The target was Gp37, a protein from Enterobacterales, or possibly one domain of it. Its site consisted of strands bearing hydrophobic, polar and charged side chains, together with a short helical segment and nearby loops.

Target sequence: MTLDIMRALLALLTKRLPQLEVTFFPEQPERFHLNHPLGAVLLSFARSRFGDIQDVGMVFQPRVLHFTLTLVMRQLNGNEGAIATLDTLRQAVGGFMPPDCRRPLWLIDEVFLGQSEGLWQYALTVATETWFVQDAPQEVLPRTREAFMKTENNEVAYGEVSLQR

Starting minibinder, 85 residues long: DEEEEEEEEEAEKIAKEVLDILEESAAKSDDGDYDFEEVAPKVLPKVPESVRPAIKNALKRSSGRRVGVKDIAIFVKFAASGRRR

Structure prediction before any mutation:
């Protein structure tokens, strides 16, 4: 699920930015070294937000995921620099449809962190939307008839809750 | 070499201390964001004086944004490592 989305995004970025190191964000950021001659894109999962329950009989919710693309580049300007790479990065990810998602990726925010020792650092935050669905219980769902009647009026955006028919 | 490794270890230690300070502040927020006014006085004395303006600016630029505290830790690591020559 989340990791499958991240792997798909990593594969996309690797294909669109073959001249850079493209990896998951390091588990110990204080130990990170940039060994690549041009720069790196580091992918991390930032957060999720969960929407309202959509079903009367089970936990079934929209889930918006935020991912951060950290760009570290040895040059700012020129065709091999951070500015040109950001232009490519926005176009690579904007509109990409990840596996098991309801929406293509969209852009949230872009931040310049600064420059130190010839390294230029930016972070681009993107989002997509998927579902959270509970594992199916083995017993009869006790609330099938009495569950969350008020959610029926809001199901138009995501399709129907079939348990209510 | 030995001198280079000691400077690298010191930069890693500084970046880890900064990360811990930022994470402590971020834990008080629903969004996981730090409070610049809280963290700046704690972070800046721990970093070399030569890089304090750059780190202060990174903290300002990232405050209230959806950039994770870990990005600042990487930036601090680079800044502190740049003095190894």
């Amino acid at each position: 699920m989340t990791l499958d989305i991240m792997r798909a995004l990593l594969a996309l970025l690797t294909k669109r930015l073959p001249q850079l190191e493209v990896t998951f964000f390091p588990e110990q950021p204080e130990r990170f070294h940039l060994n690549h001659p041009l720069g790196a894109v580091l992918l991390s999962f930032a957060r999720s937000r969960f929407g309202d329950i959509q079903d009367v009989g089970m936990v079934f919710q929209p889930r918006v995921l935020h991912f951060t693309l950290t760009l570290v580049m040895r040059q700012l300007n020129g065709n091999e620099g951070a500015i040109a790479t950001l232009d490519t990065l926005r176009q690579a990810v904007g509109g990409f449809m990840p596996p098991d998602c309801r929406r293509p990726l969209w852009l949230i925010d872009e931040v310049f962190l600064g420059q130190s020792e010839g390294l230029w650092q930016y972070a681009l935050t993107v989002a997509t939307e998927t579902w959270f669905v509970q594992d199916a219980p083995q017993e009869v769902l006790p609330r099938t008839r009495e569950a969350f009647m008020k959610t029926e009026n809001n199901e138009v955006a995501y399709g129907e809750v079939s348990l209510q028919r | 070499d030995e001198e280079e490794e000691e400077e690298e270890e010191e930069a890693e230690k500084i970046a880890k201390e900064v990360l811990d300070i930022l994470e402590e502040s971020a834990a008080k927020s629903d969004d996981g964001d730090y409070d610049f006014e809280e963290v700046a006085p704690k972070v800046l004395p721990k970093v070399p004086e030569s890089v304090r303006p750059a780190i202060k600016n990174a903290l300002k630029r990232s405050s209230g944004r959806r950039v994770g505290v870990k990005d600042i830790a990487i930036f601090v690591k680079f800044a502190a490592s740049g003095r190894r020559r």

Every structure described here, and every gain, loss or absence of change, was estimated by computation rather than measured. Each trial was compared with the best design up to that point, called the parent sequence.

Trial 1 combined K70H and F78Y in the binder's fourth helix and came out far behind in the prediction. Lys70 had rested against target Phe25 and Pro29, while Phe78 had occupied a hydrophobic patch formed by target Phe32, Val72 and Leu119. An added hydroxyl may have suited that patch poorly, but the variant could not be placed reliably, and neither edit could be blamed alone.

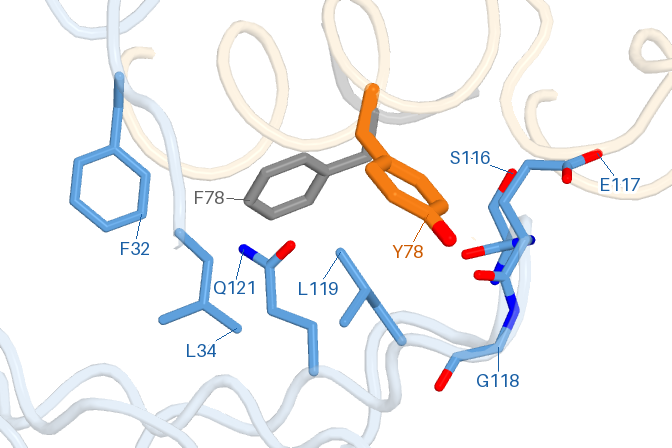
F78Y near target Phe32, Leu119 and Gln121, with the old side chain gray, the new one orange and target residues blue. The close-ups each come from a single predicted structure, whose polar contacts are dashed; the description keeps to bonds found in a majority of the models.

Trial 2 introduced R66Y and A73Y into the same helix, with a strongly negative predicted effect. Arg66 had stood near the like-charged target Arg47, and Ala73 had touched target Pro29. Any relief of repulsion was apparently outweighed, perhaps by the bulk of a ring replacing a methyl group, but no dependable binding geometry emerged to settle the matter.

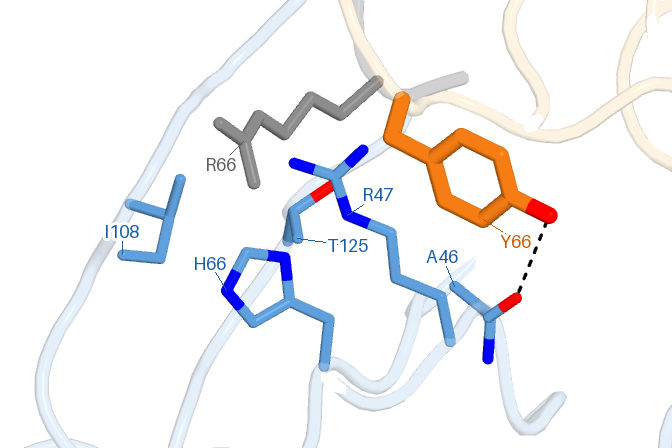
R66Y near target Ala46, Arg47 and His66.

In trial 3, G82I altered the binder's C-terminal loop, and the modelled interface deteriorated sharply. Gly82 had only grazed target Glu117, so its contacts did not explain why the variant's placement became uncertain. The loop may have needed backbone freedom that a β-branched residue restricts.

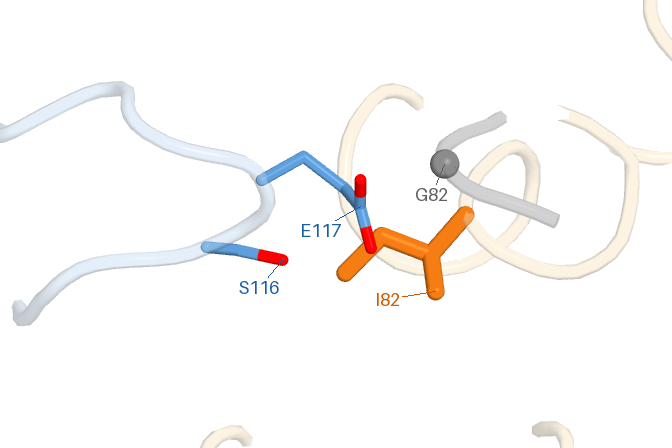
G82I beside target Ser116 and Glu117.

Trial 4, R66K, was far inferior by the score. Lysine kept the positive charge but, unlike the arginine beside target Arg47, had no steady neighbour on the target. Elsewhere, binder Glu8 lost its hydrogen bond and packing with target His33, and binder Ala73 parted from target Pro29. These scattered losses suggested that even a conservative edit could change how the binder sat.

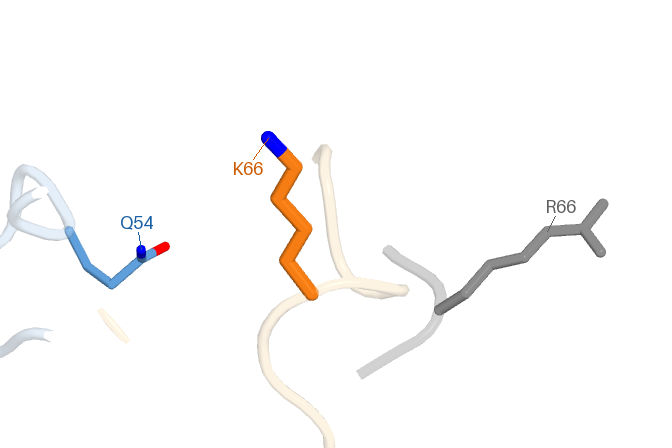
R66K with target Gln54.

Trial 5 paired G68Y with K70G in the fourth helix, and the modelled interface improved greatly. Gly68 had made no lasting contact, whereas Tyr68 lay against target Phe25. Gly70 only brushed target Phe25 and Pro29, where the lysine had packed. Phe25 thus exchanged a flexible, charged partner for an aromatic one, a plausible source of the gain, although the edits were not tested separately. Both entered the parent sequence.

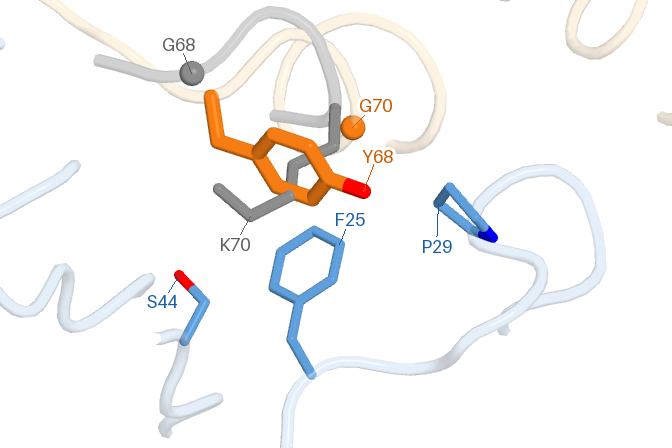
G68Y and K70G near target Phe25, Pro29 and Ser44.

Trial 6 brought together R61N, R66A and D71P and fell far behind the new parent sequence in the prediction. Arg61, in the third helix, had packed against target Phe112 and hydrogen-bonded to the backbone of Leu113, and Arg66 had leaned on target Arg47. Asp71 had formed hydrogen bonds with target Thr70 and Gln121. Proline would remove its carboxylate and might distort the fourth helix, but with no trustworthy complex the cause remained open.

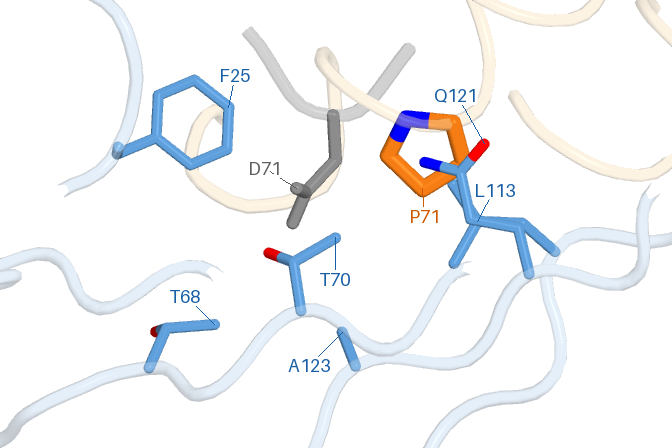
D71P among target Phe25, Thr70 and Gln121.

The predicted effect of R66L, the sole edit in trial 7, was strongly negative. Leucine removed a positive charge lying near target Arg47 and Arg49, which simple electrostatics would favor, yet the binder found no convincing orientation. Arginine presumably contributed something beyond that unfavorable pairing.

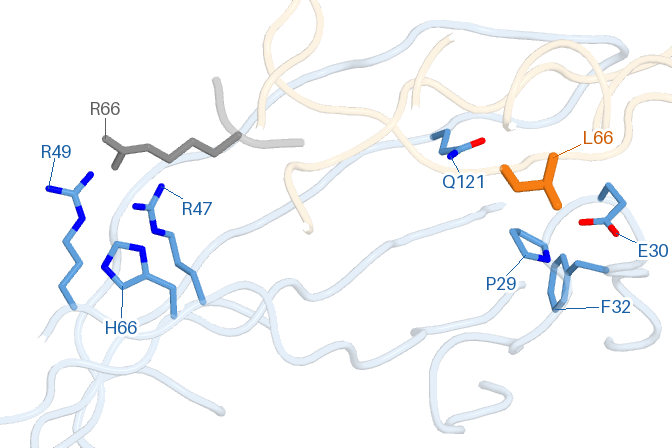
R66L with target residues including Arg47, Arg49 and His66.

Trial 8 tested R66W, which proved far inferior by the score. An indole ring can stack against an arginine such as target Arg47, but no reliable arrangement was found. Cationic, aliphatic and aromatic replacements had now each fared badly as single edits, and the contacts of binder Arg66 did not explain why.

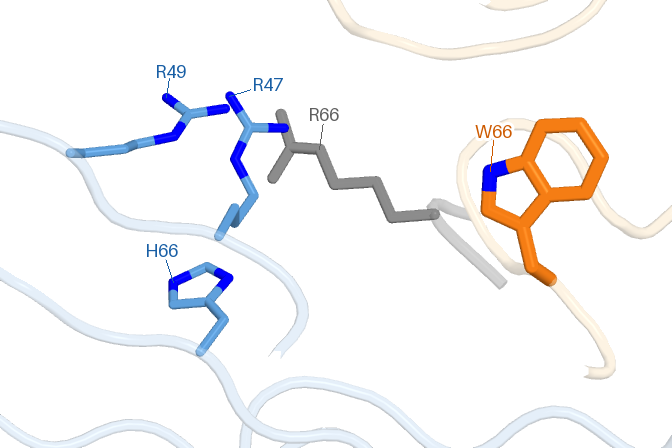
R66W near target Arg47, Arg49 and His66.

Trial 9 combined E12Q, V67E and I74M and came out ahead in the prediction. In the first helix, Gln12 replaced a salt bridge to target Arg31 with a hydrogen bond. In the fourth, Val67 had touched target Val111 and Leu113, whereas Glu67 lay against target Ala46, formed a salt bridge with Arg47 and hydrogen-bonded to His66. Met74 kept the isoleucine's contacts with target Phe25, Pro29 and Phe32, and its longer, flexible chain also reached Pro26 and Leu42.

The surroundings adjusted as well. Target Arg47 gained a salt bridge with binder Asp33 and a backbone hydrogen bond with binder Asp31, and no longer lay close to binder Arg66. Binder Tyr68 met target Thr68, while binder Arg65 lost its contacts with target Glu110 and Val111. Better charge pairing and fuller hydrophobic packing may both have helped, and all three edits were carried forward.

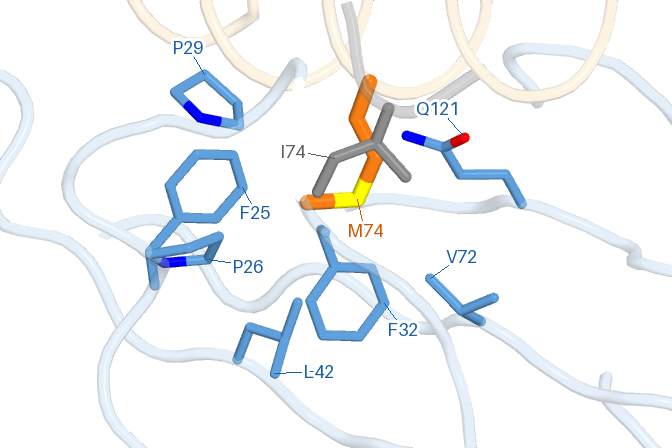
I74M among target Phe25, Pro26, Pro29, Phe32 and Leu42.

With Q12Y, A58I and G70D in trial 10, the modelled interface deteriorated severely. Gln12 had hydrogen-bonded to target Arg31, Ala58 in the third helix had touched target Leu113, and Gly70 had skimmed target Phe25 and Pro29. Each edit added bulk, and aspartate brought charge toward a nonpolar surface. Any of these could have contributed, but the variant's position was too uncertain to tell.

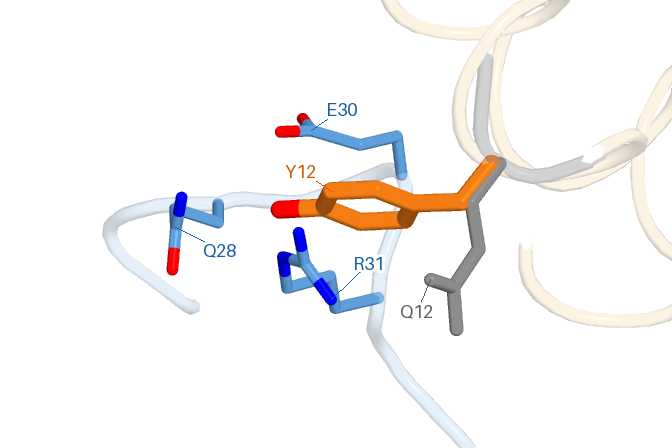
Q12Y near target Gln28, Glu30 and Arg31.

Trial 11 placed E67D, F78Q and A79P in the fourth helix, and the predicted effect was negative. The shorter Asp67 retained the salt bridge to target Arg47 but lost the hydrogen bond to His66. Gln78 made a backbone hydrogen bond with target Ser116 while giving up the ring's packing against Phe32, Val72 and Leu119. Pro79, like the alanine, scarcely met the target. Uncovering the hydrophobic patch was a likely cost, though not separable from the shortened acid or a proline in a helix.

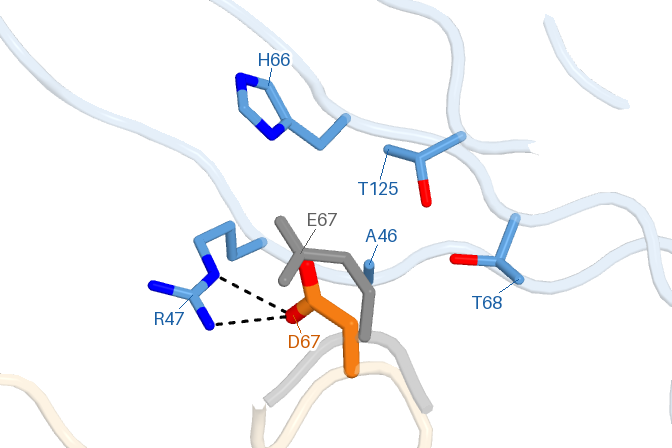
E67D near target Ala46, Arg47 and His66.

Trial 12, comprising F75L and R83A, finished far behind in the prediction and yielded no credible complex. Phe75, in the fourth helix, had lain along target Gly114, Gln115 and Ser116, whereas Arg83 in the terminal loop had hardly reached target Glu117. A flat ring may cover a glycine-containing strand better than leucine does, although a contribution from the loop edit could not be excluded.

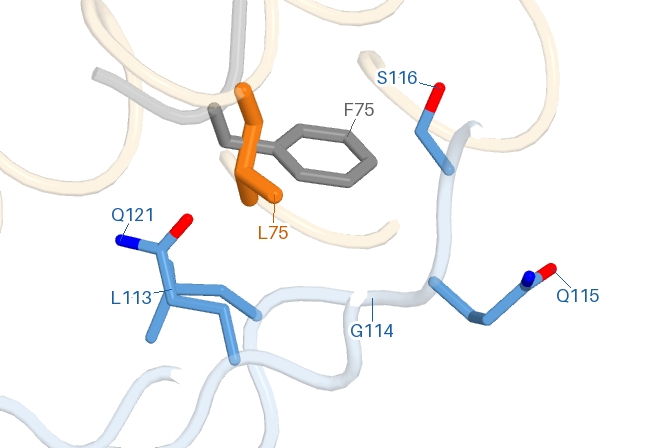
F75L beside target Gly114, Gln115 and Ser116.

Trial 13 made the edit R84Y and was about level by the score. Arg84 had only a glancing contact with target Glu117, and tyrosine made no persistent one. This loop position seemed to contribute little either way, and the parent sequence was retained.

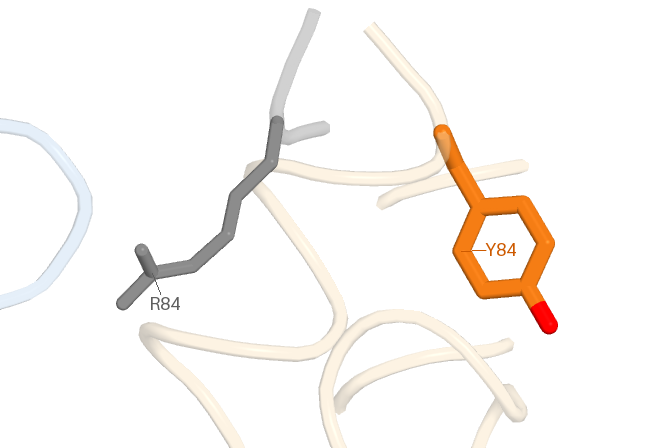
R84Y, with no target residue close enough to be drawn.

Trial 14, Y68M, was inferior by the score. In the parent sequence, Tyr68 now packed against target Thr68, Val111 and Ala123 and hydrogen-bonded to Asp109 and Thr125. Methionine kept only the contact with Ala123, and binder Glu67 lost its hydrogen bond to target His66. New packing by binder Asp71, Ala73 and Phe75 did not compensate, suggesting that this partly polar surface suited a ring bearing a hydroxyl.

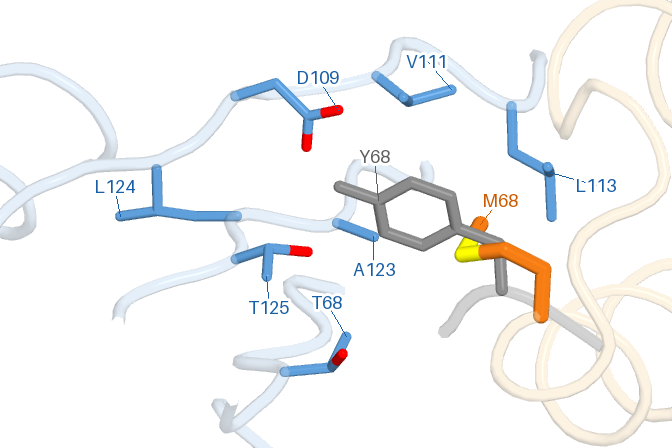
Y68M among target Thr68, Asp109, Val111, Ala123 and Thr125.

In trial 15, K77S changed the fourth helix, and the modelled interface improved. Both residues touched target Glu30, but lysine had hydrogen-bonded to the backbone of target Phe32, whereas serine bonded to that of Glu30. Binder Tyr68 gained packing with target Asp109, and target Gln121 gained a hydrogen bond with binder Asp71 and contact with binder Met74. The shorter side chain may have let the helix settle more snugly, and the edit was kept.

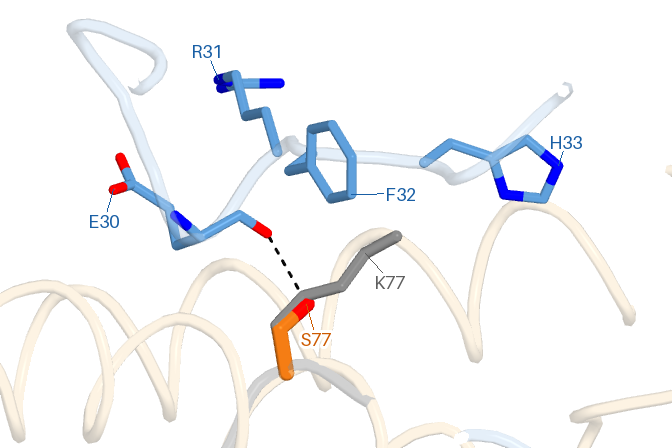
K77S near target Glu30, Arg31, Phe32 and His33.

The best design overall therefore carried E12Q, V67E, G68Y, K70G, I74M and K77S. It came out far ahead of the starting design in the prediction, and its interface was modelled with confidence.

Final sequence: DEEEEEEEEEAQKIAKEVLDILEESAAKSDDGDYDFEEVAPKVLPKVPESVRPAIKNALKRSSGRREYVGDIAMFVSFAASGRRR

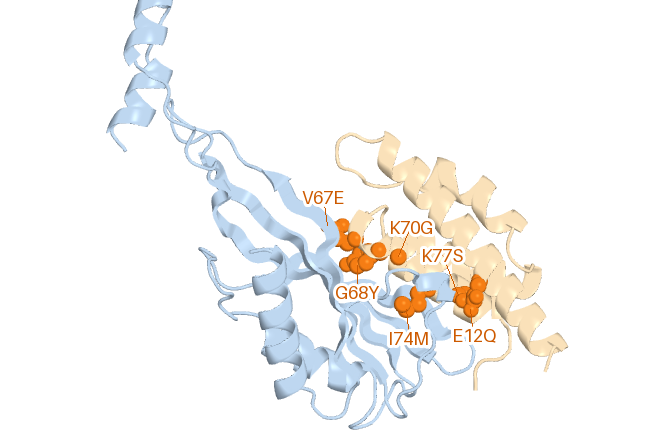
The final complex, with the target pale blue, the binder pale orange and side chains that differ from the start as orange spheres.

The predictions favored a binder whose fourth helix matched the changing chemistry of the site. At one end, the long acidic side chain of Glu67 reached both target Arg47 and His66, and Tyr68 combined ring packing with hydrogen bonds to target Asp109 and Thr125. In the middle, Asp71 supplied a polar partner for target Thr70 and Gln121. Farther along, the flexible, hydrophobic Met74 fitted among target Phe25, Pro29, Phe32 and Leu42, the rings of Phe75 and Phe78 covered the target's Gly114 strand and Val72 patch, and the small, polar Ser77 met the backbone of target Glu30. Support came from the first helix against target Pro29 to Arg31, from the third against target Phe112 and Leu113, and from salt bridges joining binder Asp33 to target Arg47 and binder Arg65 to target Asp109.

The predictions disfavored every tested replacement of binder Arg66, as well as methionine at position 68 and isoleucine at 82. On the weaker evidence of combined edits, they also argued against prolines in the fourth helix, histidine or aspartate at 70, added bulk at 58 or 73, and replacement of Phe75 or Phe78. They favored keeping Arg66 and Gly82 even though neither had contacts that made it look important.